Editing a nanobody against a MarR family regulator

The starting design was a 126-residue nanobody set against a mostly helical surface of a MarR family DNA-binding transcriptional regulator from Bacillota. Every structure and binding outcome here is a computational prediction, and none comes from an assay.

Target sequence: MEKNVTIGQVNAAIYRNIQMLLSSTLNDLDIKNGQYDFFLVISLWEGLSQKELSEHLHISKSTTAKAVKNLTEKGYVRRQKDERDGRIEHLYLTEKGREKSPFVQSIFQKIIDVSTKGLSQTEITQLLTLMQKVLDNIISENMLLSEKEYENE

Starting nanobody: QVQLQESGGGLVMTGGSLRLSCAVSGRLSSRGSMAWFRQAPGKEREFVSGMYLRSGTTYSADSVKDRFTISRDKTKNTVYLQMNSLKPEDTAVYYCAAGQKMLGFGFFHEIDLDYWGQGTQVTVSS

This is the structural model for those sequences.
């Protein structure tokens, strides 16, 4: 590996190429690039709130809202207000969404299998552990910066 | 707080079937997952089959996907592994594992599974 390649550059290239694979294999769903992850998470955890979706994916509330809106307009997702707190909306697949869900999940699994080809289980576990440390560092810095803005002063 | 207990292991002839059970005591999140892993002597523990609890979606390793089926009885809070057409290479200690939520790096990796049973031995003889 070239000495001046960063973790950030590699991560961005991996993300972009995964999104290209998703678009190529799932083009019939007419889901915007970068929004397949939202569909996947909702399909695995029907009933989660929009806030929980944002937190799980580590994506802003506004970006999450745009993705949920688009998926709803395409007929894949529906919202349901919480019975006790109307400010909370729970997310479910529609029947159309549920018909497509197994295929979407299988394509994500295929991408995982392809991307880890030639890695041992020990190497995959080590990779995941290291990537989680990197992610935690960046999330913590973002939270610190947000706290300083509120304390400003 | 969550405990997992496997049962149903034993000795079986090549071509036979077994059904493993994993009883769950304690509370698992509906967003959680359950999986079966196995470890043969001298080998790394490997994924066998898994399930996301809320959707019921299942995944199995390619080596077993046509022979093994994961299922759940919600009323008994129990997960099963139906193993058909068993082969000597299926001989291993089988572990039940559970995760409280998806932590974001894909399906059924050991790093995402918080609770593990003690294992049950499956031996497939010729």
């Amino acid at each position: 590996m070239e000495k001046n390649v960063t973790i950030g550059q590699v991560n961005a290239a991996i993300y972009r190429n995964i999104q290209m694979l998703l678009s190529s294999t799932l083009n019939d769903l007419d889901i915007k690039n970068g929004q397949y992850d939202f569909f996947l998470v909702i399909s695995l955890w029907e009933g989660l709130s929009q806030k929980e979706l944002s937190e799980h994916l580590h994506i802003s509330k506004s970006t999450t809202a745009k993705a949920v809106k688009n998926l709803t307009e395409k007929g894949y997702v529906r919202r349901q207000k919480d019975e006790r707190d109307g400010r909370i909306e729970h997310l479910y697949l529609t029947e159309k969404g549920r018909e497509k869900s197994p295929f979407v999940q299988s394509i994500f699994q295929k991408i995982i299998d392809v991307s880890t080809k030639g890695l041992s289980q020990t190497e995959i576990t080590q990779l995941l552990t290291l990537m989680q440390k990197v992610l935690d560092n960046i999330i913590s810095e973002n939270m610190l910066l947000s706290e300083k803005e509120y304390e400003n002063e | 707080q969550v405990q997992l207990q496997e049962s149903g292991g034993g000795l079986v002839m090549t071509g036979g079937s077994l059904r493993l059970s994993c009883a769950v005591s304690g509370r698992l999140s509906s967003r959680g997952s359950m999986a079966w892993f196995r470890q043969a002597p001298g080998k790394e523990r490997e994924f066998v089959s898994g399930m996301y609890l809320r959707s019921g979606t299942t995944y199995s390793a390619d080596s077993v996907k046509d022979r093994f089926t994961i299922s759940r009885d919600k009323t008994k809070n129990t997960v099963y592994l139906q193993m058909n057409s068993l082969k000597p290479e299926d001989t291993a200690v089988y572990y039940c594992a559970a995760g409280q939520k998806m932590l974001g790096f894909g399906f059924f990796h050991e790093i995402d599974l918080d609770y593990w049973g003690q294992g049950t031995q499956v031996t497939v003889s010729s």

Residues are numbered sequentially along each chain, not by an antibody scheme. In CDR1, the binder's R31 lay against target W45 and L48 and formed a salt bridge with target E52. CDR2 ran from target L44, W45 and E46 across to Q105 and Q109. In CDR3, the binder's F107 sat among target L40, F108, Q109 and I112, while its F105, H109 and I111 gathered around target L128. A script chose the edits, which were always to the binder and always made on the best design so far.

Looking at the first trial, R54→Q, L103→P and I111→E, the predicted binding verdict was strongly favorable. In CDR2, Q54 kept the arginine's contact with target W45 and its hydrogen bond to the target's E46 backbone. In CDR3, L103 had only grazed target H56, whereas P103 rested on W45, and proline rings often sit well against tryptophan. E111 gave up the isoleucine's packing on target L128 and hardly reached T129. The whole pose also shifted, so no single edit could take the credit. All three were carried forward.

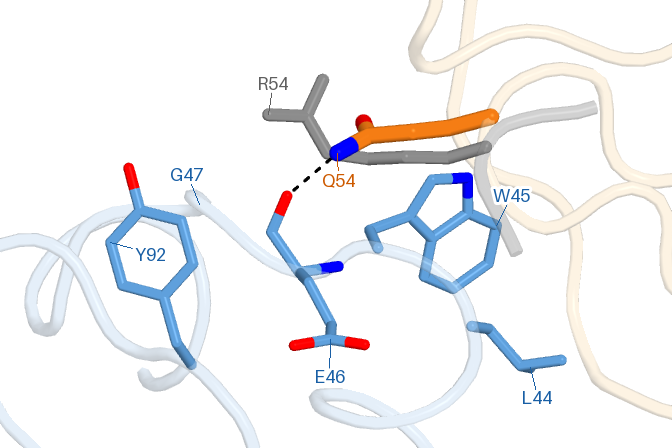
R54→Q near target W45 and E46, with the old side chain gray, the new one orange and target residues blue. Only one of the repeated predictions is pictured each time, with dashes for its possible hydrogen bonds; some don't hold up in repeat predictions, and the text doesn't count them.

The second trial, M34→V and F107→P, gave a binder predicted to be tighter than the best design so far. Position 34 in CDR1 had no steady hold on the target either way. In the shifted pose F107 had lain on target I112, I124 and L128, but proline only brushed I112, and the binder's Y59 lost a hydrogen bond to target D113. These losses did not explain the gain, though a change in loop shape might. Both edits stayed.

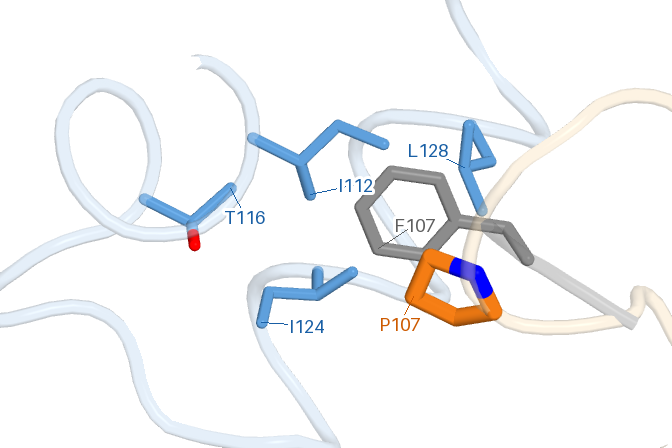
F107→P beside target I112, I124 and L128.

With R31→L and F105→T in the third trial, predicted affinity was badly compromised. R31 had held target W45, G47, L48 and E52, and F105 had by now settled among target L40, L44, Q105, F108, Q109 and I112. Leucine cannot form a salt bridge, and threonine is small and polar for such an oily pocket. Either could have been why no reliable pose emerged, and neither was kept.

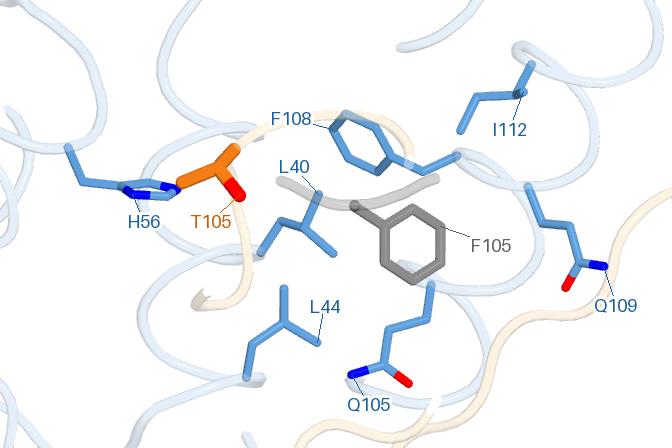
F105→T laid onto the earlier pose, among target L40, L44, F108 and I112.

The fourth trial modified CDR3 through G99→T and H109→I, and predicted affinity rose. Position 99 stayed clear of the target. I109 lost the histidine's hydrogen bond to target T129 but still packed on L128, a natural partner for a nonpolar side chain. The binder's P107 also reached target L128, and its M102 traded packing on target H56 for a backbone hydrogen bond, though its P103 slipped off target W45. The loop seemed to have resettled, and both edits were adopted.

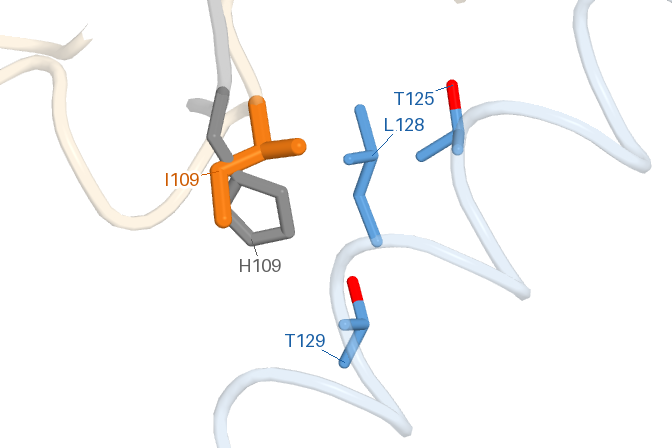
H109→I next to target T125, L128 and T129.

For R31→I and T58→H, the fifth trial, the predicted verdict was strongly unfavorable. The binder's T58 in CDR2 had scarcely met target Q109, while R31 had supplied the charge opposite target E52. Losing that salt bridge was the likelier cause, although histidine may also have fitted poorly. The variant found no dependable pose and was dropped.

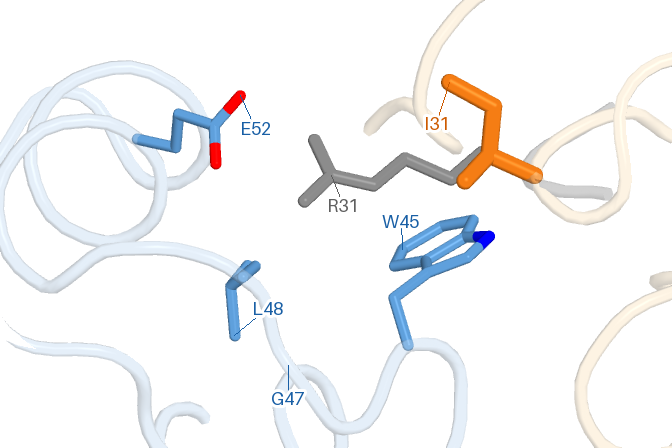
R31→I laid onto the earlier pose, near target W45, L48 and E52.

The sixth trial, T57→H and F105→D, was predicted to bind far more loosely than the best design so far. T57 in CDR2 had touched target L44 and hydrogen-bonded to Q105, a fit the larger histidine might not reproduce. Aspartate offered a negative charge to the hydrophobic pocket F105 had filled, and burying a charge is costly. With no convincing pose, the pair was discarded.

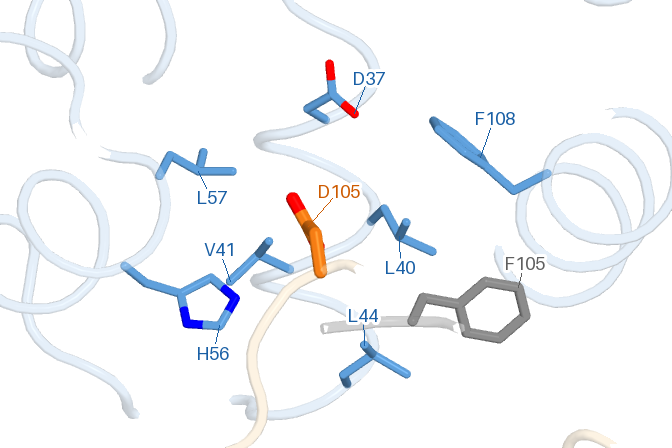
F105→D laid onto the earlier pose, near target D37, L40, L44 and F108.

Predicted affinity for Y59→R and P107→L, the seventh trial, was compromised. In CDR2, R59 gave up the tyrosine's packing on target I112 but gained a hydrogen bond to Q109 and a salt bridge with D113. L107 moved from target L128 to I112. However, the binder's K65 lost its own salt bridge with target D113, and its T57 lost packing on target Q105. The arginine may simply have displaced an existing charge pair. Neither edit was retained.

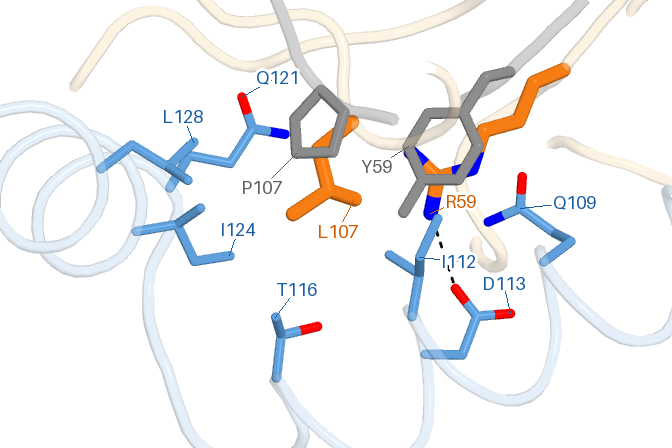
Y59→R and P107→L around target Q109, I112, D113 and L128.

In the eighth trial, CDR3 was modified through K101→G, P107→Y and D112→V, and predicted affinity held about steady. Binder positions 101 and 112 had no lasting target contact before or after. Y107 left target L128 and spread its ring over I112, Q121 and I124, while framework F47 gained a backbone hydrogen bond to target Q121. The broader contact brought no net benefit, and the edits were set aside.

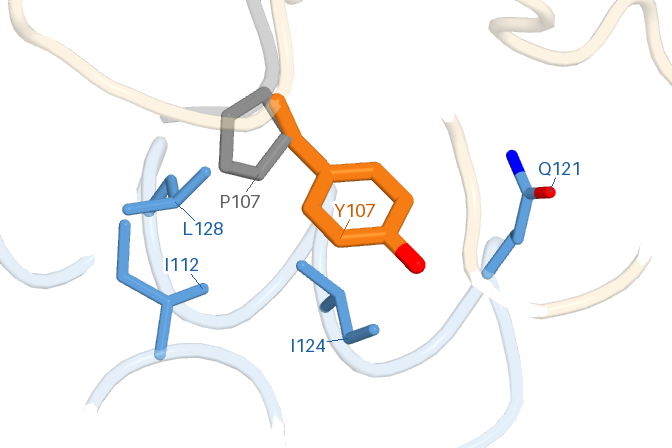
P107→Y with target I112, Q121, I124 and L128.

Looking at the ninth trial, Y52→K, S55→T and F105→W, the predicted verdict was heavily unfavorable. In CDR2, Y52 had covered target L44 and W45, and S55 had touched L44. Lysine put a flexible, charged chain where a flat ring had been, and tryptophan may have been too bulky for the F105 pocket. No trustworthy pose formed, and all three were rejected.

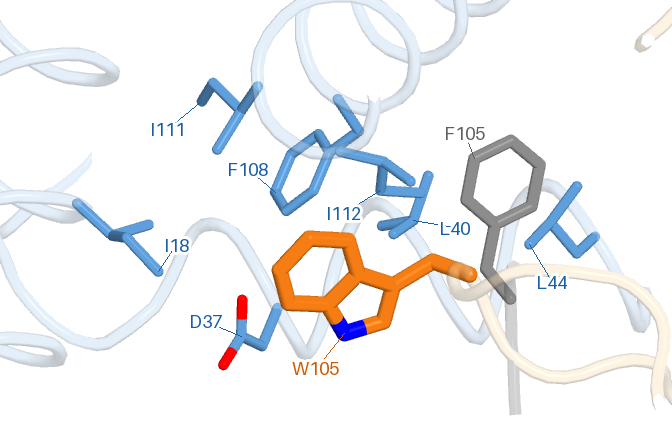
F105→W among target L40, L44, F108 and I112.

The tenth trial, Y52→H, P103→W and F105→W, was predicted to be much looser than the best design so far. Histidine offered target L44 and W45 a smaller, more polar ring than tyrosine. P103 had only skimmed target W45 and H56, and tryptophans there and at 105 added considerable bulk to CDR3. Crowding was plausible, but there was no credible pose to inspect. None was kept.

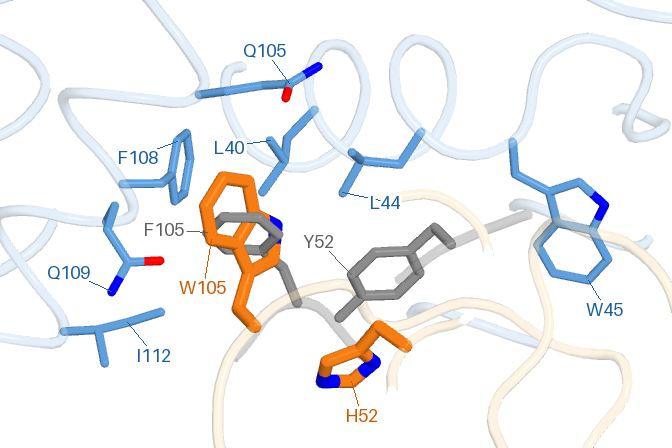
F105→W and Y52→H near target L40, L44, W45 and F108.

With K101→G, P107→Y and L113→F in the eleventh trial, predicted affinity was essentially unaltered. Y107 again exchanged target L128 for I112, Q121 and I124, and the binder's F47 again bonded to target Q121, while its M102 lost the backbone bond to target H56. Binder positions 101 and 113 remained off the interface. Gains and losses may have cancelled, and the best design so far stood.

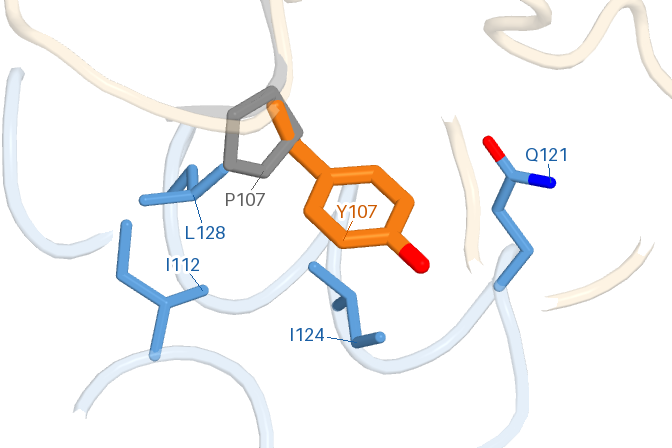
P107→Y alongside target I112, Q121 and I124.

The twelfth trial changed the binder through Y59→L and G106→P, and predicted affinity fell sharply. Leucine removed the ring that had lain on target Q109 and I112. G106 had made only glancing contact with target I112, but it neighbored the binder's F105, and proline could have forbidden a backbone shape that glycine allowed. The variant lacked a reliable pose and was dropped.

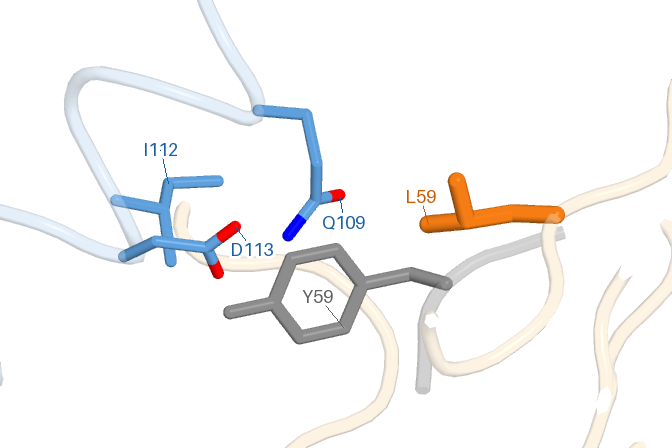
Y59→L beside target Q109, I112 and D113.

For Y59→F, G104→A and P107→D, the thirteenth trial, the predicted verdict was strongly unfavorable. F59 kept target Q109 but lost I112, and A104 lost the glycine's faint touch on target H56. D107 still met target L128, now placing a charge against a hydrophobic side chain. The binder's T57 also lost packing on target Q105. Extra packing by its M102 and P103 apparently did not compensate, so the edits were discarded.

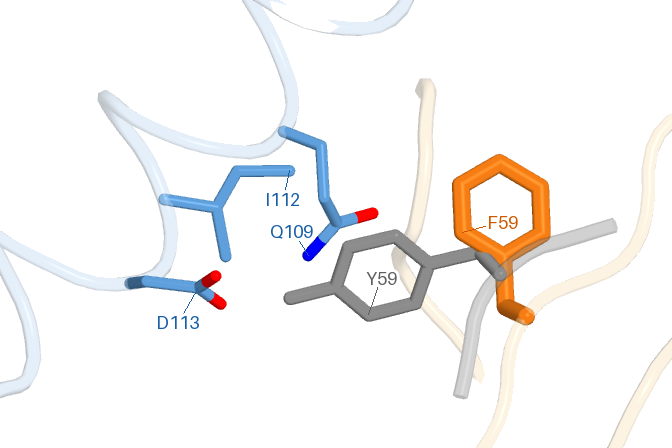
Y59→F near target Q109, I112 and D113.

The fourteenth trial, S55→I, T57→V and G104→N, was expected to bind far less tightly than the best design so far. Isoleucine added bulk where S55 met target L44, and asparagine replaced a flexible glycine near target H56. Valine matches threonine in shape but lacks the hydroxyl suited to bonding with target Q105. No pose was dependable enough to separate these effects, and none of the edits survived.

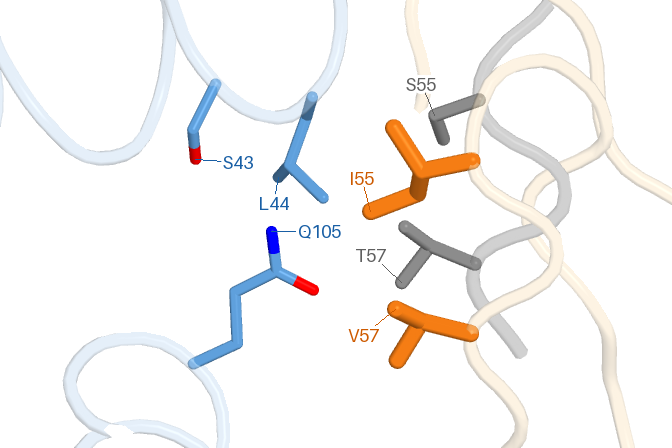
S55→I and T57→V beside target S43, L44 and Q105.

Predicted affinity for Y52→L and Q54→R, the fifteenth trial, was severely compromised, with no convincing pose. Q54 had touched target W45 and bonded to the E46 backbone, but arginine had done the same in the starting design. That pointed tentatively to the loss of the Y52 ring from target L44 and W45. Both edits were rejected.

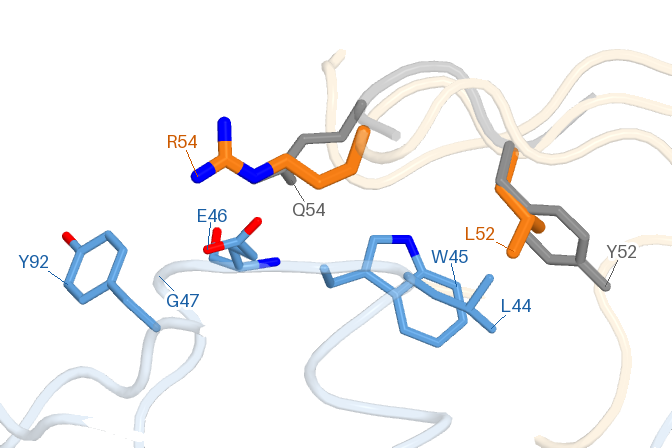
Q54→R and Y52→L laid onto the earlier pose, near target L44, W45 and E46.

In the sixteenth trial the binder was modified through R31→Y and F105→Y, and predicted affinity dropped steeply. Tyrosine at 31 could not replace the charge pairing with target E52, and at 105 it brought a hydroxyl to the largely nonpolar pocket around target L40 and F108. Either might explain the lack of a reliable pose, and neither stayed.

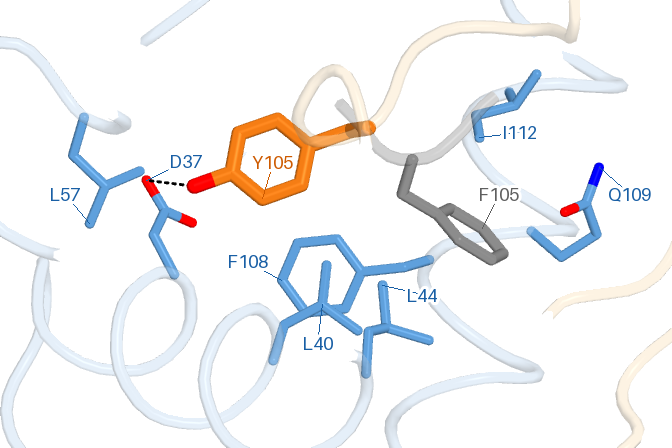
F105→Y among target L40, L44, F108 and I112.

Looking at the seventeenth trial, S33→A and P107→Y, the predicted verdict was favorable. Position 33 in CDR1 made no steady target contact. Y107 once more left target L128 for I112, Q121 and I124. The binder's F47 and T58 gained backbone hydrogen bonds to target Q121 and Q109 respectively, while its M102 lost the one to target H56. Since Y107 had twice been part of neutral variants, A33 may have helped indirectly, or the earlier companion edits may have masked a benefit. Both edits were carried forward.

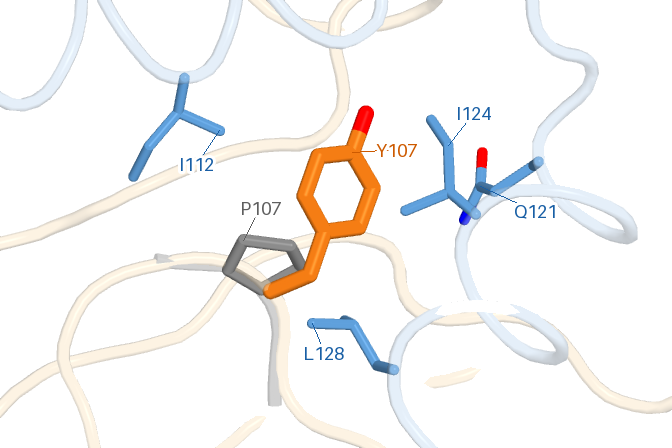
P107→Y against target I112, Q121 and I124.

The eighteenth trial, M102→V and F105→G, was predicted to be far looser than the best design so far. Valine shortened the side chain that had reached target W45 and H56, and glycine left nothing to fill the F105 pocket. No credible pose remained, and the pair was dropped.

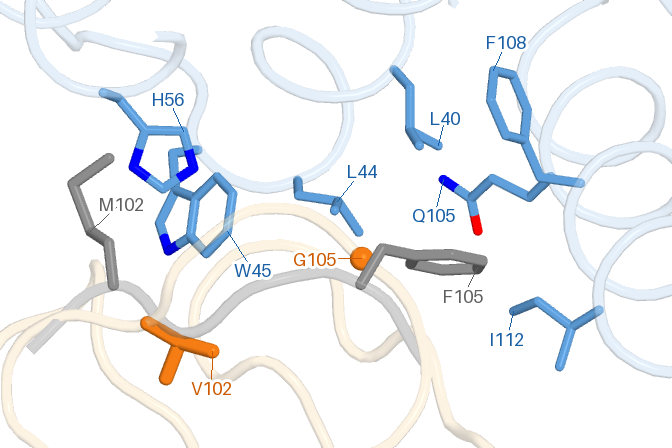
F105→G and M102→V near target L40, L44, W45, H56 and F108.

The best design overall came from the seventeenth trial. It had a confidently modelled interface and was predicted to bind far better than the start, from which it differed by S33→A, M34→V, R54→Q, G99→T, L103→P, F107→Y, H109→I and I111→E.

Final nanobody: QVQLQESGGGLVMTGGSLRLSCAVSGRLSSRGAVAWFRQAPGKEREFVSGMYLQSGTTYSADSVKDRFTISRDKTKNTVYLQMNSLKPEDTAVYYCAATQKMPGFGYFIEEDLDYWGQGTQVTVSS

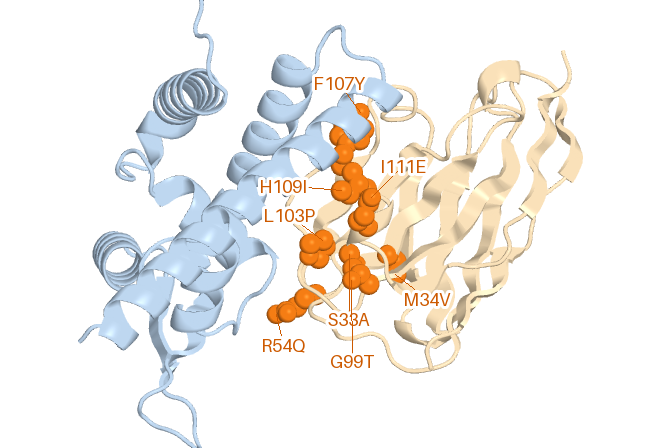
The final complex, with the target pale blue, the binder pale orange and side chains that differ from the start as orange spheres.

For this target, the predictions favored a phenylalanine at binder position 105, filling the pocket of target L40, L44, F108 and I112, and an arginine at 31, pairing with target E52. They also favored tyrosine at 52 over target L44 and W45, threonine at 57 bonding to target Q105, and tyrosine at 59 along target Q109 and I112. Every variant that replaced one of these fared worse, though always alongside other edits.

Around that core, the predictions favored glutamine at binder position 54 and proline at 103 against target W45, isoleucine at 109 on target L128, and proline or tyrosine at 107 near the target's hydrophobic patch at I112, I124 and L128. They leaned against placing charges on the nonpolar surfaces, resizing the ring at 105 or replacing the CDR3 glycines at 104 and 106.